Biochemist: What is the target, and what are we starting from?

Structural biologist: It is a glutaredoxin from Nitrosopumilales, and the binder is a nanobody, numbered sequentially along its chain. Nothing here is measured in a lab: both structures and outcomes are computed.

Biochemist: Here is the target: MEKIIVFVVPAVNGHLKIIQSNLKMNHKIEILTTPSCGNCKVVEAMLDEMNIKYTVIDVTEKPEYLEKYPIFTAPGVVIDDKLVFTGIPKKHELLEKLSA

And the starting nanobody: EVQLVESGGGTVQPGGSLRLSCEVSGTLSRNRLMGWDRQAPGKQRELVATITSRGRPYYADSVKGRFAISRDKDKNTVYLEMNNLKPEDTAVYYCDVLQVISGSGRFIRSWGQGTQVTVSS

Folding the sequences together gives this model.
């Protein structure tokens, strides 16, 4: 399932440009978390605003995720079995990865 | 700060068994991972086994089915029962604890001094 996102950016000639991108809703997204992690909640809220489905993985309960995705701080953002971000991603960078 | 004291290492023949113990003292966070790593000469340190605060174990593929990790609920002691030992298991075994700083998501990892396990024919 794809979600089309439309936004407006400045263009070189001083006019506004409309950009349309396809947000794919079929990505497998896992957020590597720890208990009481504030930054993890920020990433979860960002995905909630985009109406994107994801799974929360507490790495202190599932240490196999730390072996596969070595992080030194939560959150870790795993997209389609690849660790793509650590920490809070910028919104446009997250949208870019989800539009590929 | 935590302190880790390992014991139980030694020399055994192939097929033998050893039981390692690690006593952990100091201030421990509620949500922590405890376990064992090992390092053979000339090789990188590798995970052997870990156990969650709820007692759920996880094992490296190379030891699955032969090693068993456990913990004592009343003491901060972690055990590694090693059965059917092979020459490839020869290494220094380190007890480790991974803790999470509350609210930040940042990890703190501590290791002991290690105990030698030698499996020789």
């Amino acid at each position: 399932m794809e979600k089309i996102i439309v936004f407006v950016v400045p263009a070189v000639n001083g006019h506004l440009k409309i950009i349309q991108s396809n947000l794919k809703m079929n990505h497998k997204i896992e957020i590597l978390t720890t208990p009481s992690c504030g930054n993890c909640k920020v990433v979860e809220a960002m995905l909630d605003e985009m109406n994107i489905k994801y799974t929360v993985i507490d790495v202190t309960e599932k240490p196999e995720y730390l072996e596969k995705y070595p992080i030194f701080t939560a959150p870790g953002v795993v997209i389609d079995d690849k660790l793509v971000f650590t920490g809070i991603p910028k919104k446009h960078e997250l949208l870019e990865k989800l539009s590929a | 700060e935590v302190q880790l004291v390992e014991s139980g290492g030694g020399t055994v023949q192939p097929g033998g068994s050893l039981r390692l113990s690690c006593e952990v003292s100091g201030t421990l966070s509620r949500n922590r991972l405890m376990g064992w790593d090992r390092q053979a000469p000339g090789k990188q340190r590798e995970l052997v086994a870990t156990i969650t605060s709820r007692g759920r174990p996880y094992y490296a593929d190379s030891v699955k089915g032969r090693f068993a990790i456990s913990r004592d609920k009343d003491k901060n002691t972690v055990y590694l029962e090693m059965n059917n030992l092979k020459p490839e298991d020869t290494a220094v075994y380190y007890c480790d604890v991974l803790q999470v700083i509350s609210g930040s998501g940042r990890f703190i990892r501590s290791w002991g001094q290690g105990t030698q396990v030698t499996v020789s024919s």

Where is the site?

Structural biologist: The nanobody's CDR2 faces a largely acidic target stretch from Val59 to Glu67. CDR3 lies along two target loops, around Thr34 and from Ile71 to Ala74.

Biochemist: The first candidate changes the nanobody's threonine 50 to aspartate, tyrosine 58 to serine and valine 100 to leucine. Which way does binding move?

Structural biologist: Sharply downward, by prediction, so we keep the starting design. Thr50 rests on target Pro63, Tyr58 on target Glu64 and Glu67, and Val100 on target Thr34. The variant has no reliable placement. Adding negative charge near glutamates may hurt, but the three effects are inseparable.

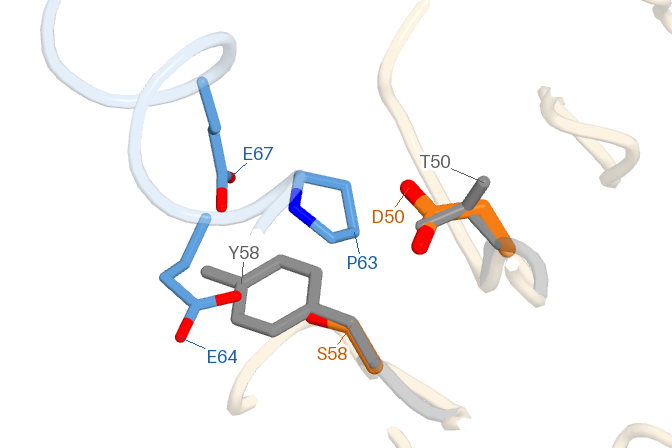
Tyrosine 58 to serine and threonine 50 to aspartate, overlaid on the earlier pose near target Pro63, Glu64 and Glu67, with old side chains gray, new ones orange and target residues blue. The close-ups each come from a single predicted structure, whose polar contacts are dashed; the text follows the consensus of the predictions, so the two can differ.

Biochemist: Would you expect serine 53 to isoleucine with phenylalanine 107 to leucine to help?

Structural biologist: Yes, they should help, and this becomes the working design. Position 53 makes no lasting contact either way. Phe107 lies against target Thr34, Val59, Leu66, Ile71, Phe72 and Thr73. Leucine keeps Leu66, Ile71 and the backbone hydrogen bond with Phe72. It may fit this hydrophobic patch more comfortably, though neither mutation is isolated.

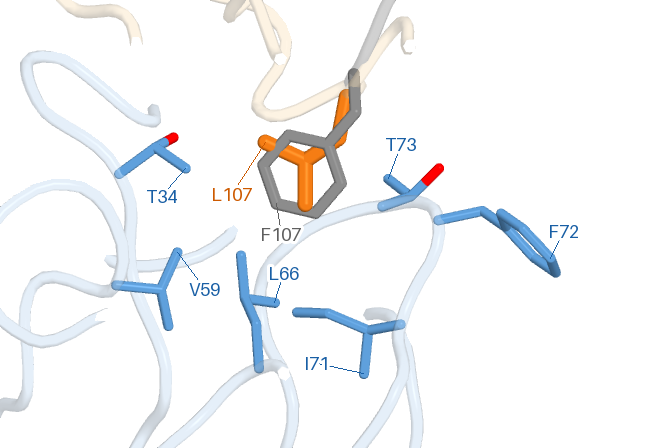
Phenylalanine 107 to leucine among target Thr34, Val59, Leu66, Ile71, Phe72 and Thr73.

Biochemist: Does glycine 103 to threonine gain or lose affinity?

Structural biologist: Neither, in the prediction, so it is not kept. Glycine's backbone hydrogen bond with target Gly38 gives way to glancing contact with Ser36 and Gly38. That bond seems dispensable.

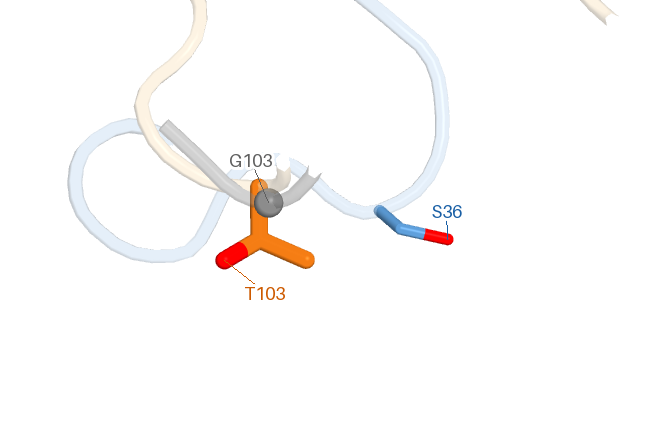
Glycine 103 to threonine beside target Ser36.

Biochemist: Do serine 104 to tryptophan and arginine 106 to histidine undermine the working design?

Structural biologist: Yes, predicted binding weakens, so we drop them. Ser104 only brushes target Thr73 and Ala74, and tryptophan brushes just Thr73. Histidine, like arginine, grazes target Phe72 and Thr73. Gly103 also loses its hydrogen bond. Perhaps the bulky tryptophan shifts the loop without gaining any packing.

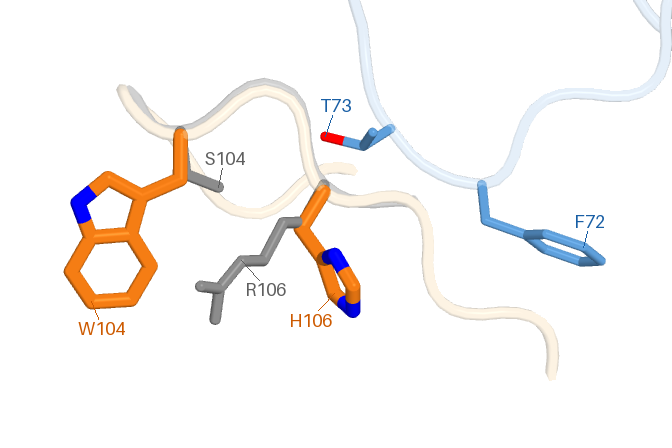
Arginine 106 to histidine and serine 104 to tryptophan near target Phe72 and Thr73.

Biochemist: Where do arginine 54 to leucine and glycine 105 to threonine take binding?

Structural biologist: Far downward, the prediction says, and both are discarded. Arg54 is only lightly touching target Glu61, while Gly105 makes a backbone hydrogen bond with target Ala74. No dependable pose remains. A branched side chain may block that close backbone approach, though the lost positive charge could also matter.

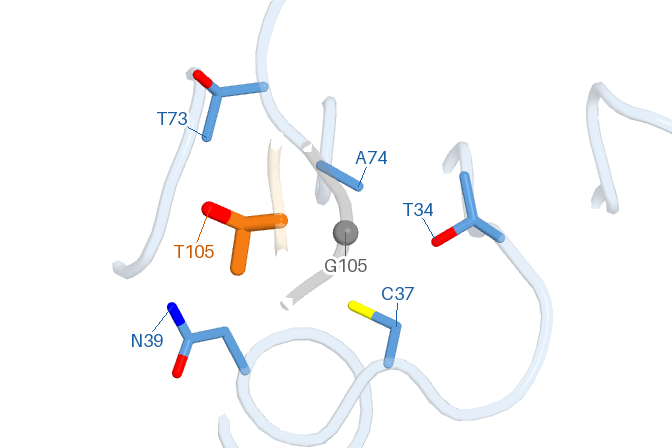
Glycine 105 to threonine near target Thr34, Cys37, Asn39, Thr73 and Ala74.

Biochemist: Should glycine 103 to serine with arginine 106 to tyrosine help engagement?

Structural biologist: No, they should hinder it, so the working design stands. Ser103 trades the bond with target Gly38 for faint contacts, while Tyr106 settles against target Thr73. The contacts don't explain the decline. Since 103 tolerates threonine, I tentatively suspect the loss of arginine.

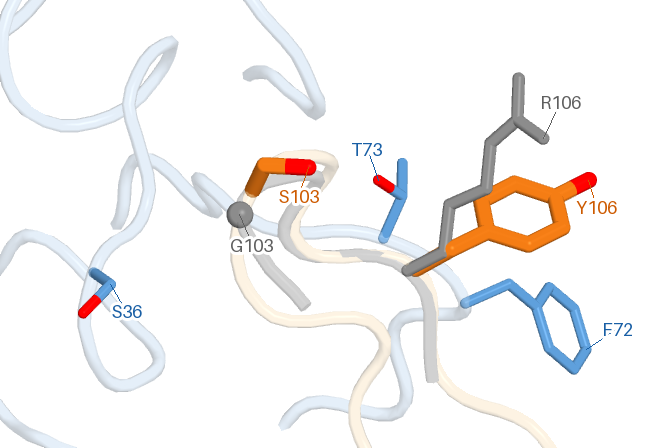
Glycine 103 to serine and arginine 106 to tyrosine near target Ser36, Phe72 and Thr73.

Biochemist: Is affinity gained or lost with arginine 56 to leucine, serine 104 to leucine and glycine 105 to tyrosine?

Structural biologist: Predicted affinity falls heavily, and we keep none of them. Arg56 forms a salt bridge with target Glu64 and a hydrogen bond to the Glu61 backbone, and leucine's side chain can do neither. The other two add bulk where CDR3 meets target Ala74. Any of these might explain why no convincing complex emerges.

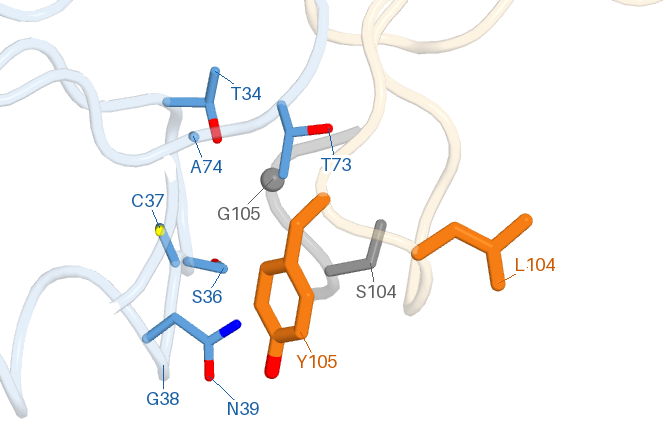
Glycine 105 to tyrosine and serine 104 to leucine near target Thr34, Ser36, Cys37, Gly38, Asn39, Thr73 and Ala74.

Biochemist: Does serine 104 to glycine undercut what we have?

Structural biologist: No, it is predicted to build on it, and it joins the working design. Serine skims target Thr73 and Ala74, whereas glycine's backbone hydrogen-bonds to target Thr34. Leu107 now reaches Thr34 too, although Gly103 lets go of target Gly38. Glycine's backbone freedom probably lets the loop seat more snugly.

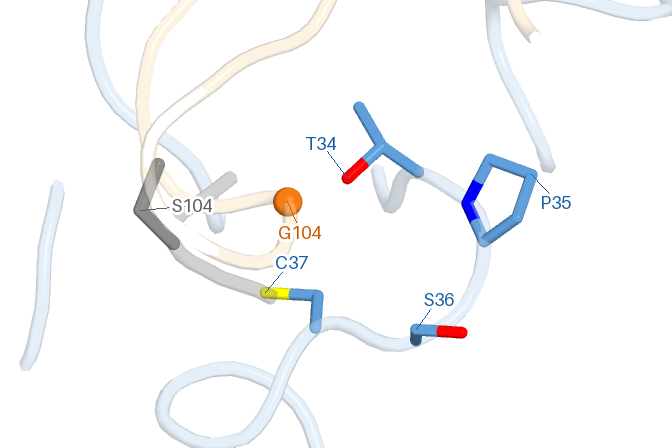
Serine 104 to glycine beside target Thr34, Pro35, Ser36 and Cys37.

Biochemist: Which way do arginine 32 to lysine and glycine 103 to asparagine move binding?

Structural biologist: Predicted binding stays put, and so does the working design. Neither residue at 32, in CDR1, holds on to the target. Asn103 grazes target Ser36, Cys37 and Gly38 just as glycine does.

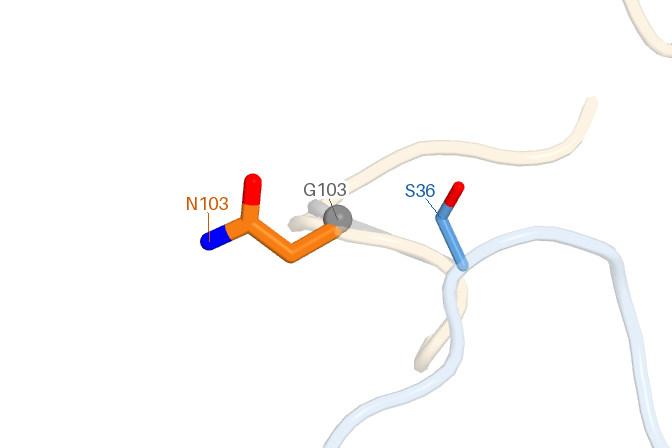
Glycine 103 to asparagine beside target Ser36.

Biochemist: Would arginine 32 to lysine help alongside serine 102 to glycine?

Structural biologist: No, modelled engagement seems unaffected, so neither is kept. Both positions lack stable target contacts before and after. Tyr58 loses its hydrogen bond to target Glu67, apparently at little cost.

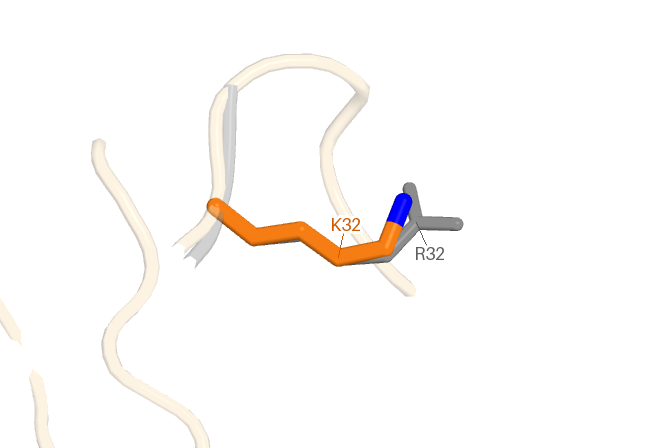
Arginine 32 to lysine, with no target residue close enough to draw.

Biochemist: How does affinity fare with valine 100 to isoleucine, glycine 103 to aspartate and glycine 104 to serine?

Structural biologist: It is predicted to drop steeply, so we set them aside. Ile100 adds target Thr60 to valine's contact with Thr34, and Asp103 remains peripheral. But Ser104 loses the hydrogen bond to Thr34, Leu107 leaves Thr34, and Tyr58 loses its bond to target Glu67. Undoing the glycine at 104 likely contributes, and the other mutations may deepen the loss.

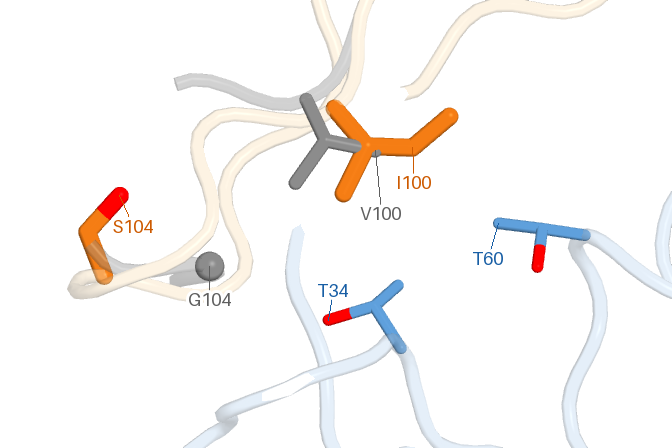
Glycine 104 to serine and valine 100 to isoleucine near target Thr34 and Thr60, with the old binder overlaid on the new pose.

Biochemist: Do arginine 56 to lysine, glycine 103 to asparagine and glycine 104 to threonine undermine the working design?

Structural biologist: Yes, in the prediction, and they go no further. Lysine keeps the charge but merely brushes target Glu61, losing both of arginine's polar links. Asn103 changes little, while Thr104 forfeits the bond to target Thr34. Leu107 slips from target Thr34 and Leu66, and Tyr58's hydrogen bond goes too. Both 56 and 104 are plausible causes.

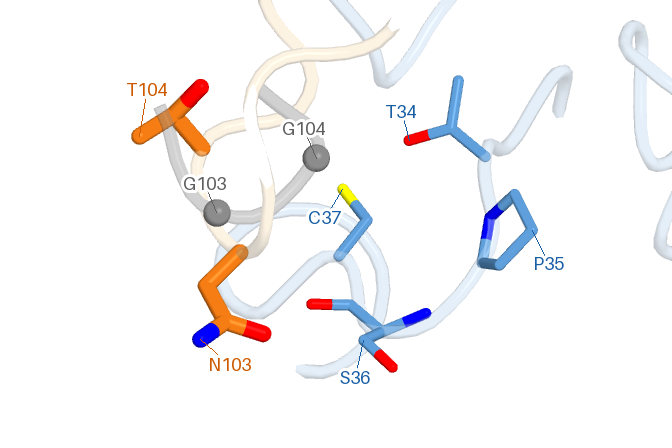
Glycine 104 to threonine and glycine 103 to asparagine near target Thr34, Pro35, Ser36 and Cys37.

Biochemist: In what direction does tyrosine 58 to serine move binding on its own?

Structural biologist: Downward, as computed, so tyrosine stays. It lies against target Glu64 and Glu67 and hydrogen-bonds to the latter, while serine scarcely reaches Pro63 and Glu64. Since that bond can disappear without penalty, the ring's packing is probably what counts.

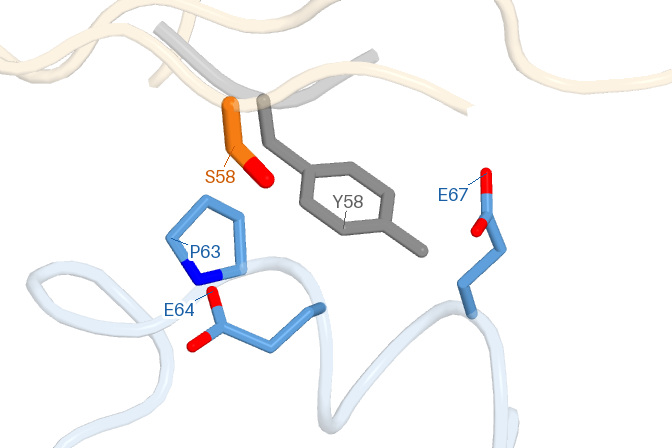
Tyrosine 58 to serine near target Pro63, Glu64 and Glu67.

Biochemist: Would you expect glycine 103 to asparagine alone to help?

Structural biologist: No, predicted engagement is about the same, and it is not adopted. Both residues skim target Ser36, Cys37 and Gly38, as suits a position on the rim.

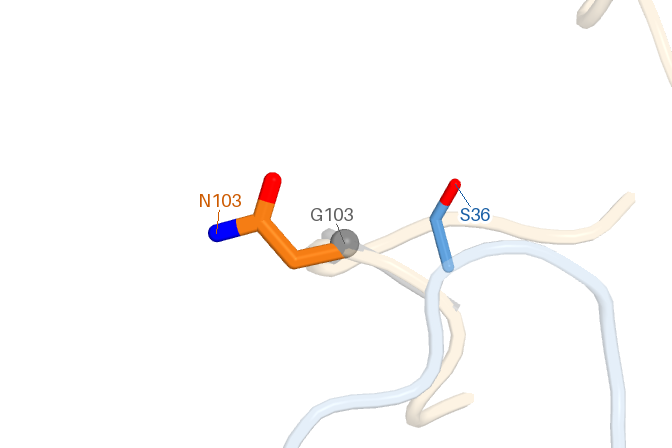
Glycine 103 to asparagine next to target Ser36.

Biochemist: Is affinity gained or lost with serine 29 to phenylalanine, asparagine 31 to proline and glycine 103 to asparagine?

Structural biologist: Gained, by prediction, and all three enter the working design. Position 29 has no persistent contact either way, proline gives up Asn31's contact with target Pro35, and 103 still only grazes. However, Arg32 now rests on target Thr60 and Leu107 on target Thr73, while Tyr58 loses its hydrogen bond. Asn103 alone is neutral, so I infer that the CDR1 pair reshapes its loop, perhaps through proline's rigidity.

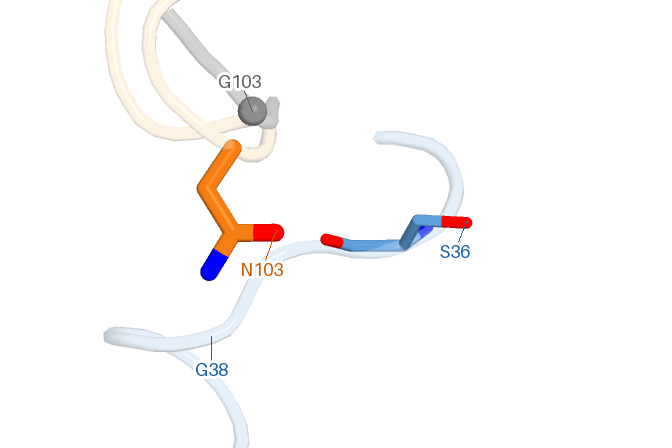
Glycine 103 to asparagine near target Ser36 and Gly38.

Biochemist: Do glycine 105 to threonine and leucine 107 to glutamate undercut that design?

Structural biologist: Yes, predicted binding suffers badly, and both are rejected. Gly105 bonds with target Ala74, and Leu107 nestles among target Thr34, Leu66, Phe72 and Thr73. The variant finds no trustworthy pose. Threonine may crowd the backbone, and glutamate would put a charge in a largely nonpolar patch.

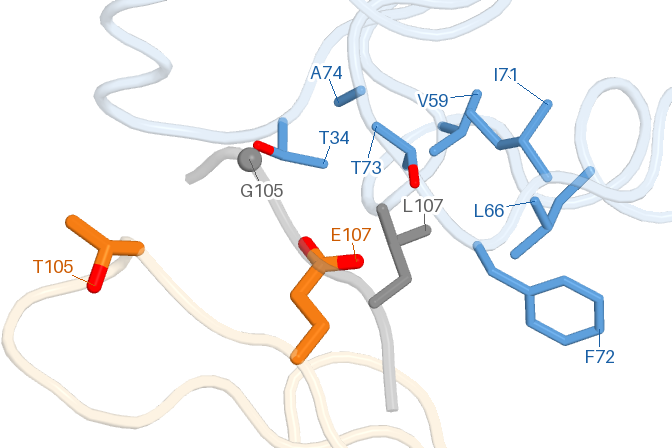
Leucine 107 to glutamate and glycine 105 to threonine, overlaid on the earlier pose near target Thr34, Val59, Leu66, Ile71, Phe72, Thr73 and Ala74.

Biochemist: Which design is best overall?

Structural biologist: The one carrying Phe29, Pro31, Ile53, Asn103, Gly104 and Leu107. It is predicted to bind far better than the start, with a confidently modelled interface.

Its sequence is: EVQLVESGGGTVQPGGSLRLSCEVSGTLFRPRLMGWDRQAPGKQRELVATITIRGRPYYADSVKGRFAISRDKDKNTVYLEMNNLKPEDTAVYYCDVLQVISNGGRLIRSWGQGTQVTVSS

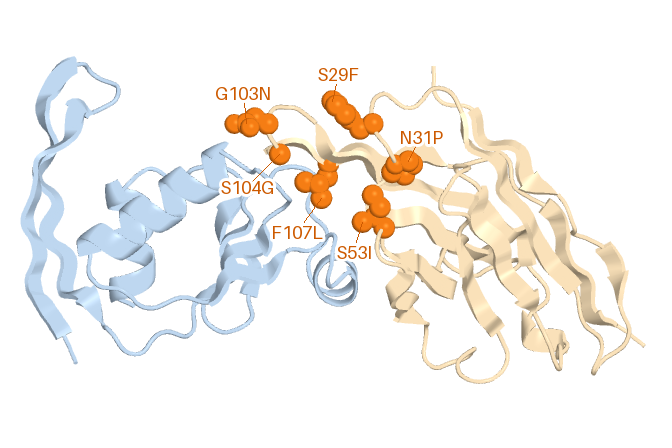
The final complex, with the target pale blue, the binder pale orange and side chains that differ from the start as orange spheres.

Biochemist: So what does this target want from a binder?

Structural biologist: In CDR3, the predictions favor glycines at 104 and 105, whose backbones bond with target Thr34 and Ala74, and a hydrophobic leucine at 107 against target Leu66 and Phe72. In CDR2, they favor arginines at 54 and 56 facing target Glu61 and Glu64, and tyrosine's ring at 58. The binder's Arg32, Leu33, Thr50, Thr52 and Val100 add packing around target Thr34, Thr60 and Pro63, and position 103 accepts glycine, threonine or asparagine.

The predictions argue against a side chain at 104 or shrinking Tyr58. They also disfavor bulk at 105, acidic residues at 50 or 107, and replacing arginine at 54, 56 or 106, though those warnings rest only on combined mutations.